Interviewer: The target is a carrier domain-containing protein from Streptosporangiales.

Its sequence is: MNESEVADVLRKYLTERILDASDVEIELNTPLLEWGILNSLTTTRLVGFIREQFGIEIPVEEMVGENFKDLLSISRLVTGLGGE

The starting nanobody is: QVQLVESGGALVQPGGSLRLSCAASGFAVSNSFTRWYRQAPGKEREWVAAIFFSPGGTTYEDSVKGRFTISRDDARNTVYLQMNSLKPEDTAVYYCAARFYDDDDDPPDGGGYQHWGQGTQVTVSS

The predicted pose of the binder on its target:
Amino acid sequence: MNESEVADVLRKYLTERILDASDVEIELNTPLLEWGILNSLTTTRLVGFIREQFGIEIPVEEMVGENFKDLLSISRLVTGLGGE
Amino acid sequence: QVQLVESGGALVQPGGSLRLSCAASGFAVSNSFTRWYRQAPGKEREWVAAIFFSPGGTTYEDSVKGRFTISRDDARNTVYLQMNSLKPEDTAVYYCAARFYDDDDDPPDGGGYQHWGQGTQVTVSS
């Protein structure tokens, strides 16, 4: 499981389940918080998905904007928590 | 109630320009995720452009990048699609679709919370 593989899984979840628009393109650096893709509700849904998909529980102290600002940041966080 | 009304479709020559409007009522476009789609005769509906929740960025399908621009006017509660350098293959019925927040959680399948307009015809022909 590497950052690229994690990012692809998360991109699919965001477009298919959060946006309900699987044909719309988002990129690794799309600003998820600034553009409203992630808010308090949808971030909670994403954290739940990460637990179910990867078996990873994100610590509360890691739930900060810098870690969730884009797909690259989230995938680095997930990969780091699951191993080096 | 919630309503989306597209307008601005017309017959234009290749190389011409048009601006489509998607006027919204019943919700604020600043709190919505709005897209333009198009459907040519005999083809499936395809995504064209999207504008995200305010302040909102924009994304485009590859074939229209550099030619089309999606924008939003919060005061008029309207989303626009500026189409430049039009080609015969841009001929289609253009639809806008919007998804917006409400007080309750959206269901996973999203069906009851996505709204569509009735479409406006764009024809690019000499």
């Amino acid at each position: 499981m590497n950052e690229s593989e994690v990012a692809d899984v998360l991109r699919k979840y965001l477009t298919e389940r959060i946006l309900d628009a699987s044909d719309v393109e988002i990129e690794l650096n799309t600003p998820l918080l600034e553009w409203g893709i992630l808010n308090s509700l949808t971030t909670t849904r994403l954290v739940g998905f990460i637990r179910e998909q990867f078996g990873i529980e994100i610590p509360v102290e890691e739930m900060v904007g810098e870690n969730f600002k884009d797909l690259l940041s989230i995938s680095r966080l997930v990969t780091g928590l699951g191993g080096e | 109630q919630v309503q989306l009304v597209e307008s601005g479709g017309a017959l234009v020559q290749p190389g011409g320009s048009l601006r489509l409007s998607c006027a919204a009522s019943g919700f604020a476009v600043s709190n919505s995720f709005t897209r333009w789609y198009r459907q040519a005769p005999g083809k499936e509906r395809e995504w064209v452009a999207a504008i995200f929740f305010s302040p909102g960025g924009t994304t485009y399908e590859d074939s229209v990048k550099g030619r089309f621009t999606i924008s939003r006017d919060d005061a008029r509660n309207t989303v626009y699609l500026q189409m430049n350098s039009l080609k015969p293959e841009d001929t289609a019925v253009y639809y806008c679709a919007a998804r917006f927040y409400d007080d309750d959680d959206d269901p996973p399948d999203g069906g009851g919370y996505q709204h569509w307009g009735q479409g406006t015809q764009v024809t690019v022909s000499s």

All structures and binding changes here are computed predictions, not measurements.

How does the first mutant, F33I with Y101Q, fare?

Designer: It underperforms badly in silico. The binder's Phe33, in CDR1, rests against the target's Leu19, Ala21 and Val24, while Tyr101 in CDR3 only grazes target Asn39. The mutant has no reliable pose. Losing the ring on that hydrophobic patch is my suspicion, but neither mutation is isolated.

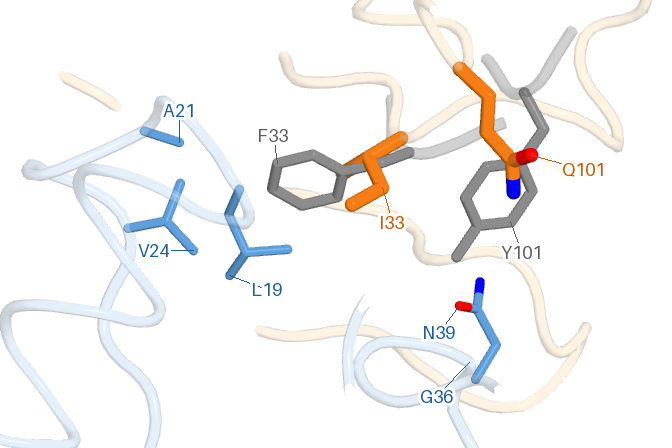
F33I and Y101Q near target Leu19, Ala21, Val24 and Asn39, with old side chains gray, new ones orange and target residues blue. Only one of the repeated predictions is pictured each time, with dashes for its possible hydrogen bonds; the text goes by what most predictions agree on, which may be fewer bonds.

Interviewer: What about F52Q with Q114T?

Designer: That pair is expected to hurt severely. Phe52 in CDR2 lies against target Leu19, Trp35 and Ile37, a greasy surface ill suited to polar glutamine. Gln114 in CDR3 hardly reaches target Asp20. With both changed, the binder cannot be placed confidently.

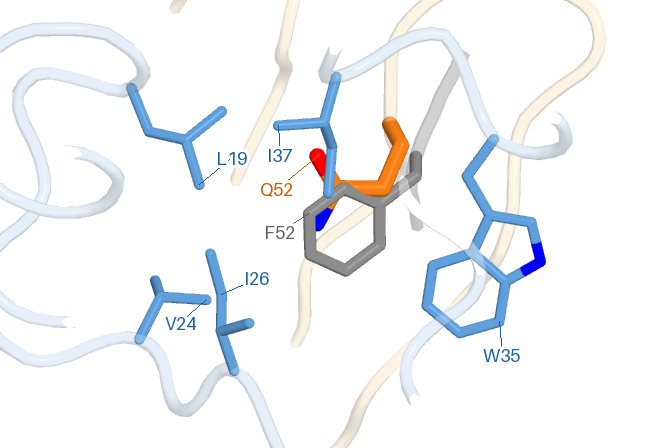
F52Q beside target Leu19, Trp35 and Ile37.

Interviewer: And F52L with Y101H?

Designer: It also underperforms by a wide margin in silico, with no dependable pose. Leucine keeps binder position 52 hydrophobic, so the ring's size and flatness may matter, though the histidine could share the blame.

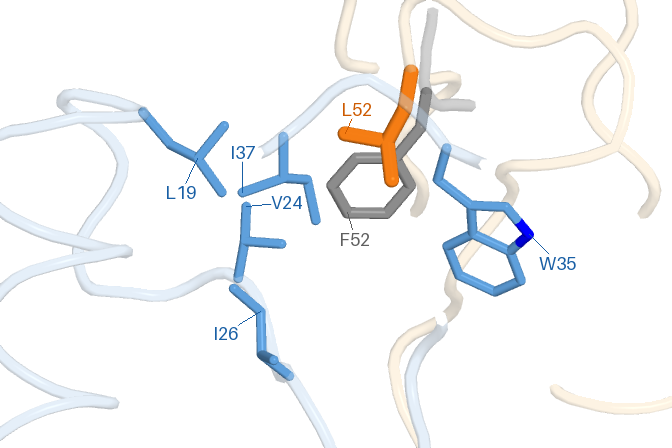
F52L among target Leu19, Trp35 and Ile37.

Interviewer: What does Q114T do alone?

Designer: It is expected to help, and gives the best design so far. The binder's Thr114 hydrogen-bonds to target Asp20, and its Arg35 gains a bond to that residue's backbone. These apparently outweigh losing binder Arg99's salt bridge to Asp20 and the packing of binder Arg35 and Ala50 against target Val24. This also implicates F52Q in the earlier pair.

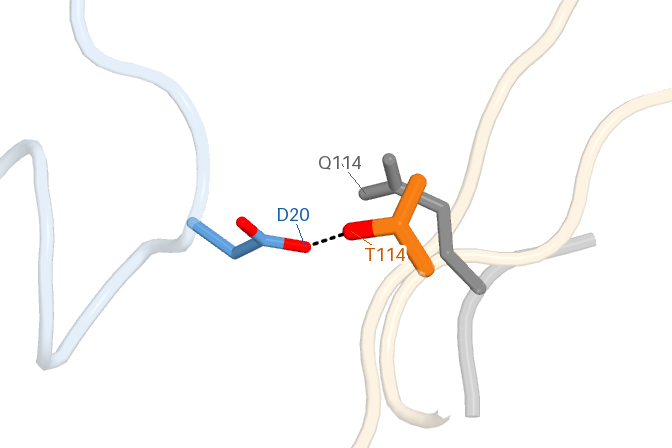
Q114T next to target Asp20.

Interviewer: Keeping Thr114, suppose we add F33Y and D106P.

Designer: The mutant underperforms heavily in silico. Binder Tyr33 keeps target Leu19 and Ala21 but loses Val24, and the framework's Tyr37 stops packing against target Asp23. Proline at CDR3 position 106 gives up a faint contact with target Arg45. Binder Arg99 regains its salt bridge, to no avail. The hydroxyl may suit the nonpolar patch poorly, or proline may distort the loop.

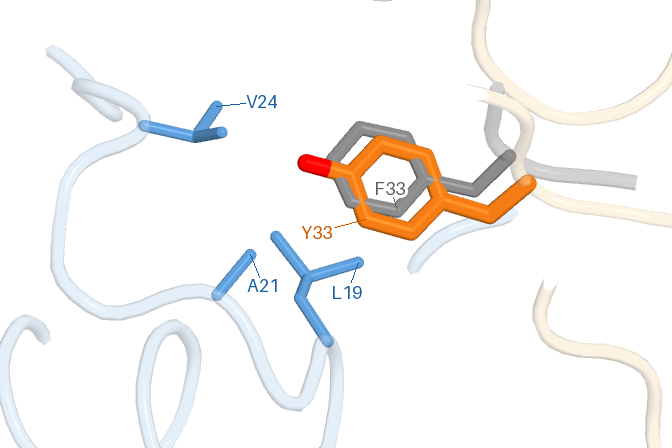
F33Y with target Leu19, Ala21 and Val24.

Interviewer: How about S54G, Y101F and Y113K together?

Designer: They outperform the best design so far in silico, and all are carried forward. Binder Tyr101 leans on target Thr42 by this stage, and phenylalanine, lacking the hydroxyl, also reaches target Ile18. Binder position 54 has no stable contact either way, and 113 only brushes target Asp20. The added hydrophobic packing is a plausible cause, but the credit belongs to the set.

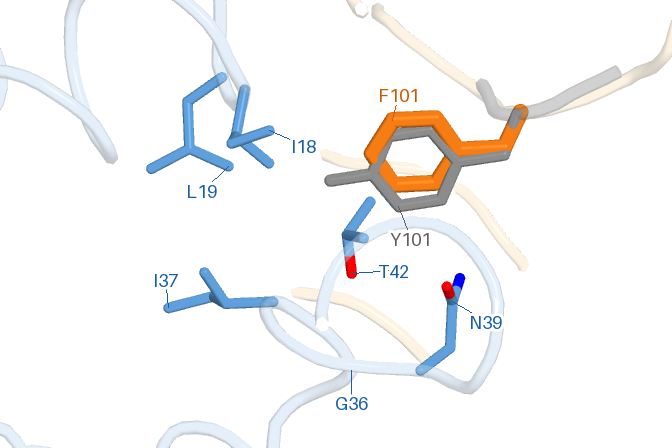
Y101F near target Ile18, Asn39 and Thr42.

Interviewer: What happens with G56N and R99D?

Designer: They are expected to hurt greatly, and no trustworthy pose emerges. In CDR3, Arg99 hydrogen-bonds to the backbone of target Ile18 and lies along Leu19 and Asp20, whereas Gly56 in CDR2 merely skims target Trp35. An aspartate so near Asp20 could be repelled.

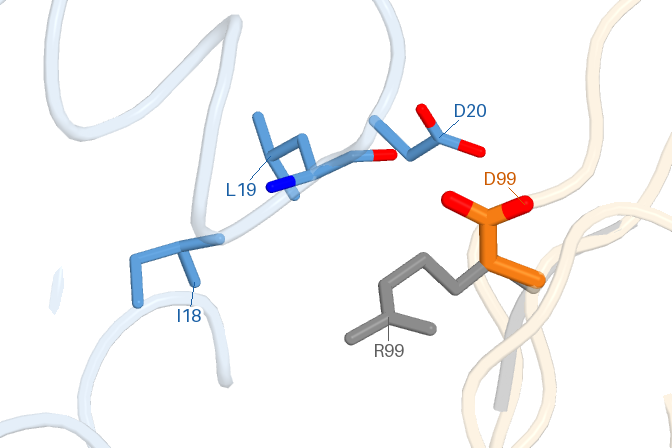
R99D laid onto the earlier design's pose, with target Ile18, Leu19 and Asp20.

Interviewer: And R99N by itself?

Designer: It performs about the same in silico, so Arg99 stays. Asparagine loses the backbone bond and scarcely meets target Leu19 and Asp20. The arginine's contacts and positive charge therefore seem dispensable.

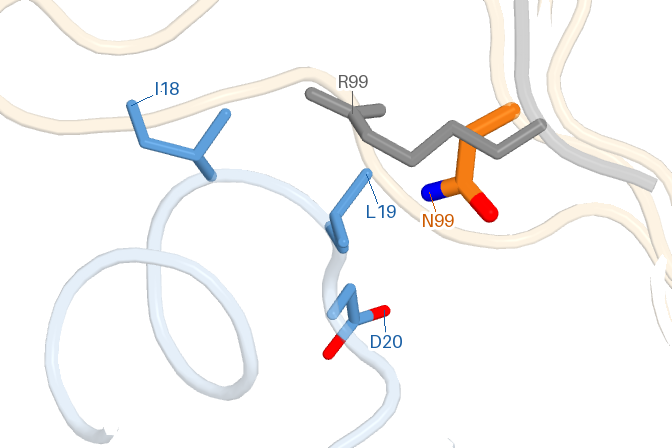
R99N beside target Ile18, Leu19 and Asp20.

Interviewer: What of G56N, R99T and P107S?

Designer: This combination is expected to hurt. Binder Thr99 bonds to the backbone of target Leu19 instead of Ile18, while binder positions 56 and 107 stay marginal. Despite new contacts elsewhere, binder Phe52 loses its packing against Leu19, which may be the cost. No single mutation can be blamed.

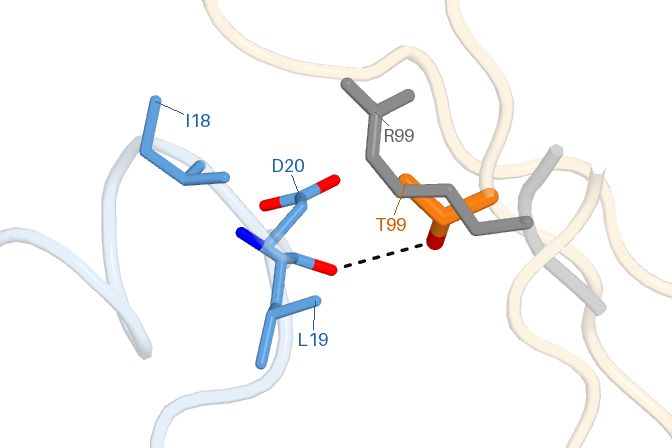
R99T with target Ile18, Leu19 and Asp20.

Interviewer: Take F52L, P107Q and G111S.

Designer: In silico that mutant underperforms sharply, leaving no credible pose. Pro107 and Gly111 in CDR3 only skirt target Arg45, with Gly111 also near Arg17. Both mutants containing F52L lose their pose, which points toward the phenylalanine without proving it.

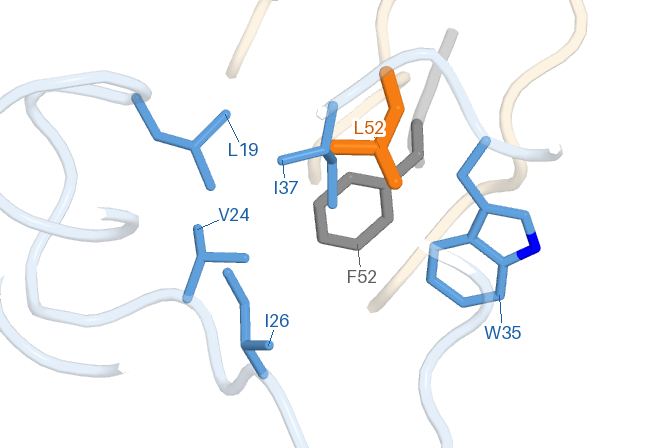
F52L amid target Leu19, Ile26, Trp35 and Ile37.

Interviewer: How do G56D, G57A and R99N do?

Designer: They are expected to hurt a great deal. Binder Ala57 gains packing against target Trp35, but Asp56 makes no lasting contact, and binder Phe101 loses target Thr42. Asn99 again sits loosely. Since R99N alone is neutral, replacing the CDR2 glycines is the likelier problem.

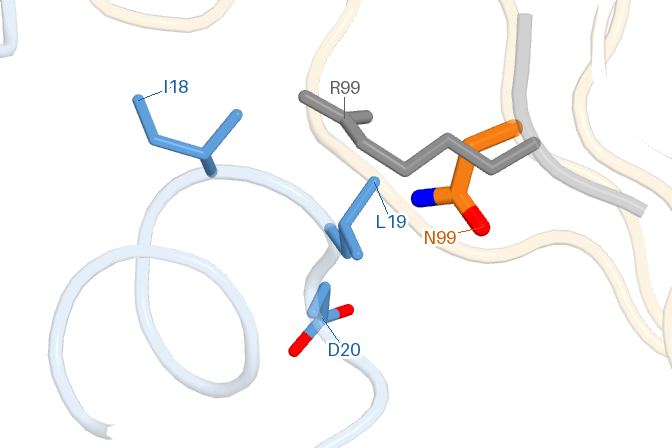
R99N near target Ile18, Leu19 and Asp20.

Interviewer: And F33R, F53W and G111A?

Designer: They underperform drastically in silico, and the binder's placement becomes uncertain. Arginine brings charge to the hydrophobic patch under binder Phe33. Phe53 in CDR2 pairs backbone to backbone with target Trp35 and contacts Gly36 and Ile37, where tryptophan might be too bulky. Either could be responsible, and G111A may contribute.

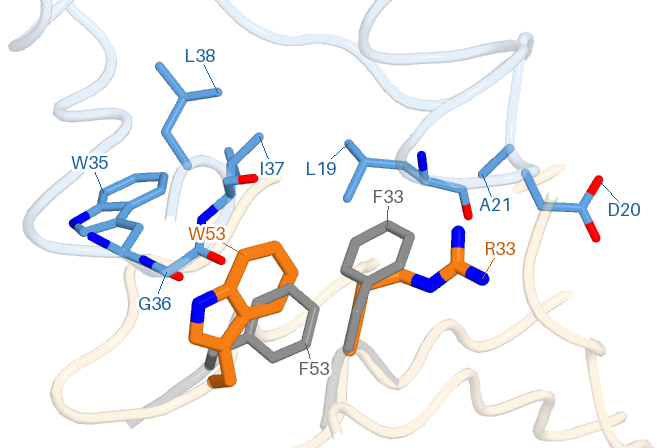
F53W and F33R laid onto the earlier design's pose, with target Leu19, Ala21, Trp35 and Ile37.

Interviewer: Does P107D change anything?

Designer: Essentially no change is expected, and it is not kept. The binder's proline only grazes target Arg45, and aspartate forms no steady contact, despite the opposite charge.

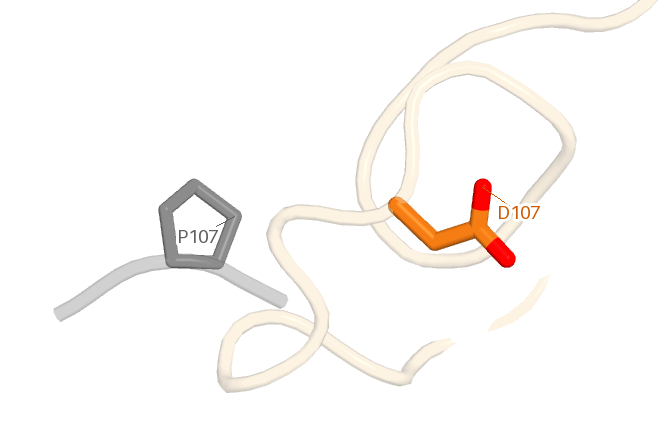
P107D with the old binder laid onto the new pose and no target residue close enough to draw.

Interviewer: What about F101Q?

Designer: It comes out roughly level in silico, so Phe101 remains. Glutamine trades packing against target Ile18 and Thr42 for a light touch on Asn39. That weakens my packing explanation for the earlier triple mutant, and suggests F33I is the damaging mutation in the first pair.

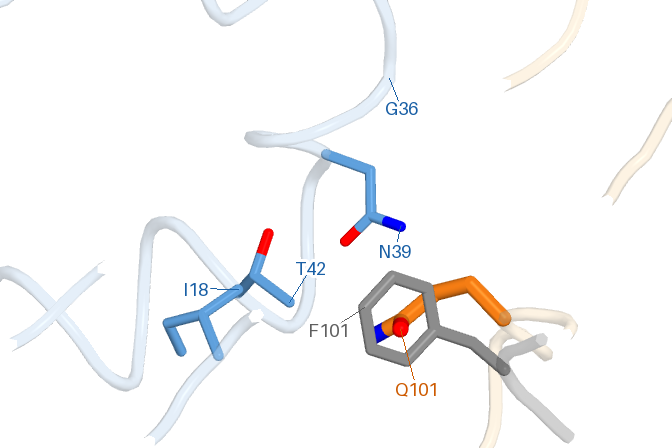
F101Q among target Ile18, Asn39 and Thr42.

Interviewer: And G56D alone?

Designer: This mutation is expected to hurt. Glycine and aspartate both just brush target Trp35, and binder Asp109 gains contact with target Arg17, so the contacts don't explain it. Perhaps the loop needs glycine's flexibility.

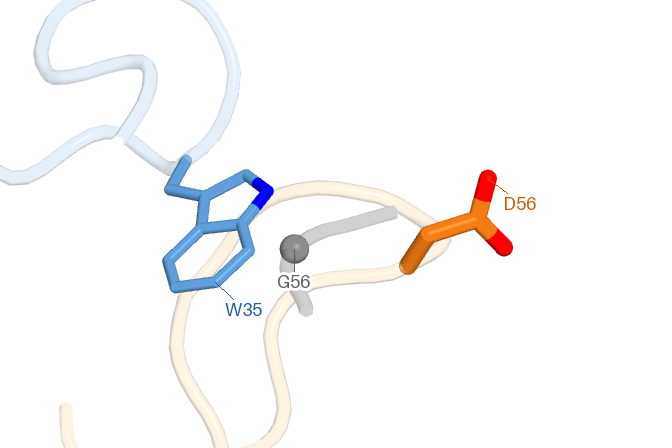
G56D beside target Trp35.

Interviewer: How does G54L with P55G compare?

Designer: It outperforms the best design so far in silico, and both mutations are kept. Where binder Gly54 has no stable contact, leucine nestles against target Trp35 and Gly36 and makes a backbone-to-backbone hydrogen bond with Trp35. Binder position 55 stays peripheral, near target Glu34, and the backbone of binder Pro108 gains a bond to target Arg45. Removing the rigid proline may let the leucine settle, though their effects aren't separated.

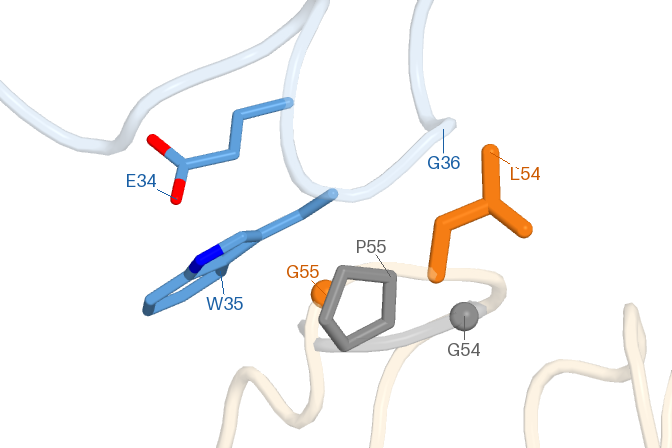
G54L and P55G with target Glu34, Trp35 and Gly36.

Interviewer: Which design is best overall?

Designer: That one, which far outperforms the start in silico and has a confidently predicted interface. Relative to the start, it carries S54L, P55G, Y101F, Y113K and Q114T.

Its sequence is: QVQLVESGGALVQPGGSLRLSCAASGFAVSNSFTRWYRQAPGKEREWVAAIFFLGGGTTYEDSVKGRFTISRDDARNTVYLQMNSLKPEDTAVYYCAARFFDDDDDPPDGGGKTHWGQGTQVTVSS

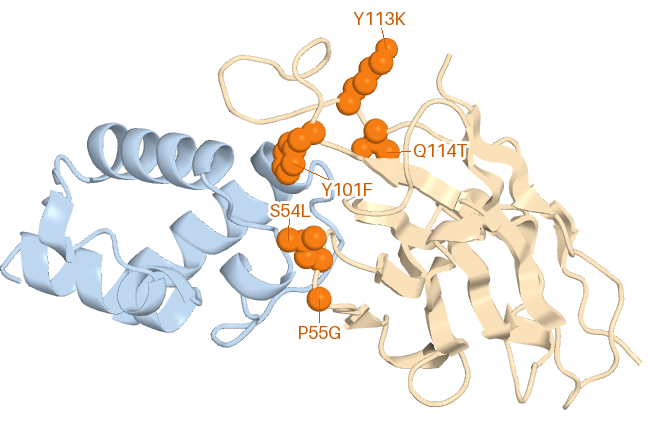
The whole final complex, with the target pale blue, the binder pale orange and side chains that differ from the start as orange spheres.

Interviewer: So what does this target want from a binder?

Designer: The predictions favor phenylalanines at binder positions 33 and 52, covering the hydrophobic surface around target Leu19, Val24, Trp35 and Ile37. They favor CDR2 backbone bonds to Trp35 from Phe53 and Leu54, followed by glycines, and a threonine at 114 to hydrogen-bond with target Asp20. The framework's Tyr37 and Trp47 meet the target around Asp23, though neither is varied.

Binder positions 99, 101 and 107 are more forgiving, accepting asparagine, glutamine and aspartate respectively. The predictions argue against aspartate at 56 and, on evidence from combined mutations only, against negative charge at 99 or replacing Phe33 or Phe52.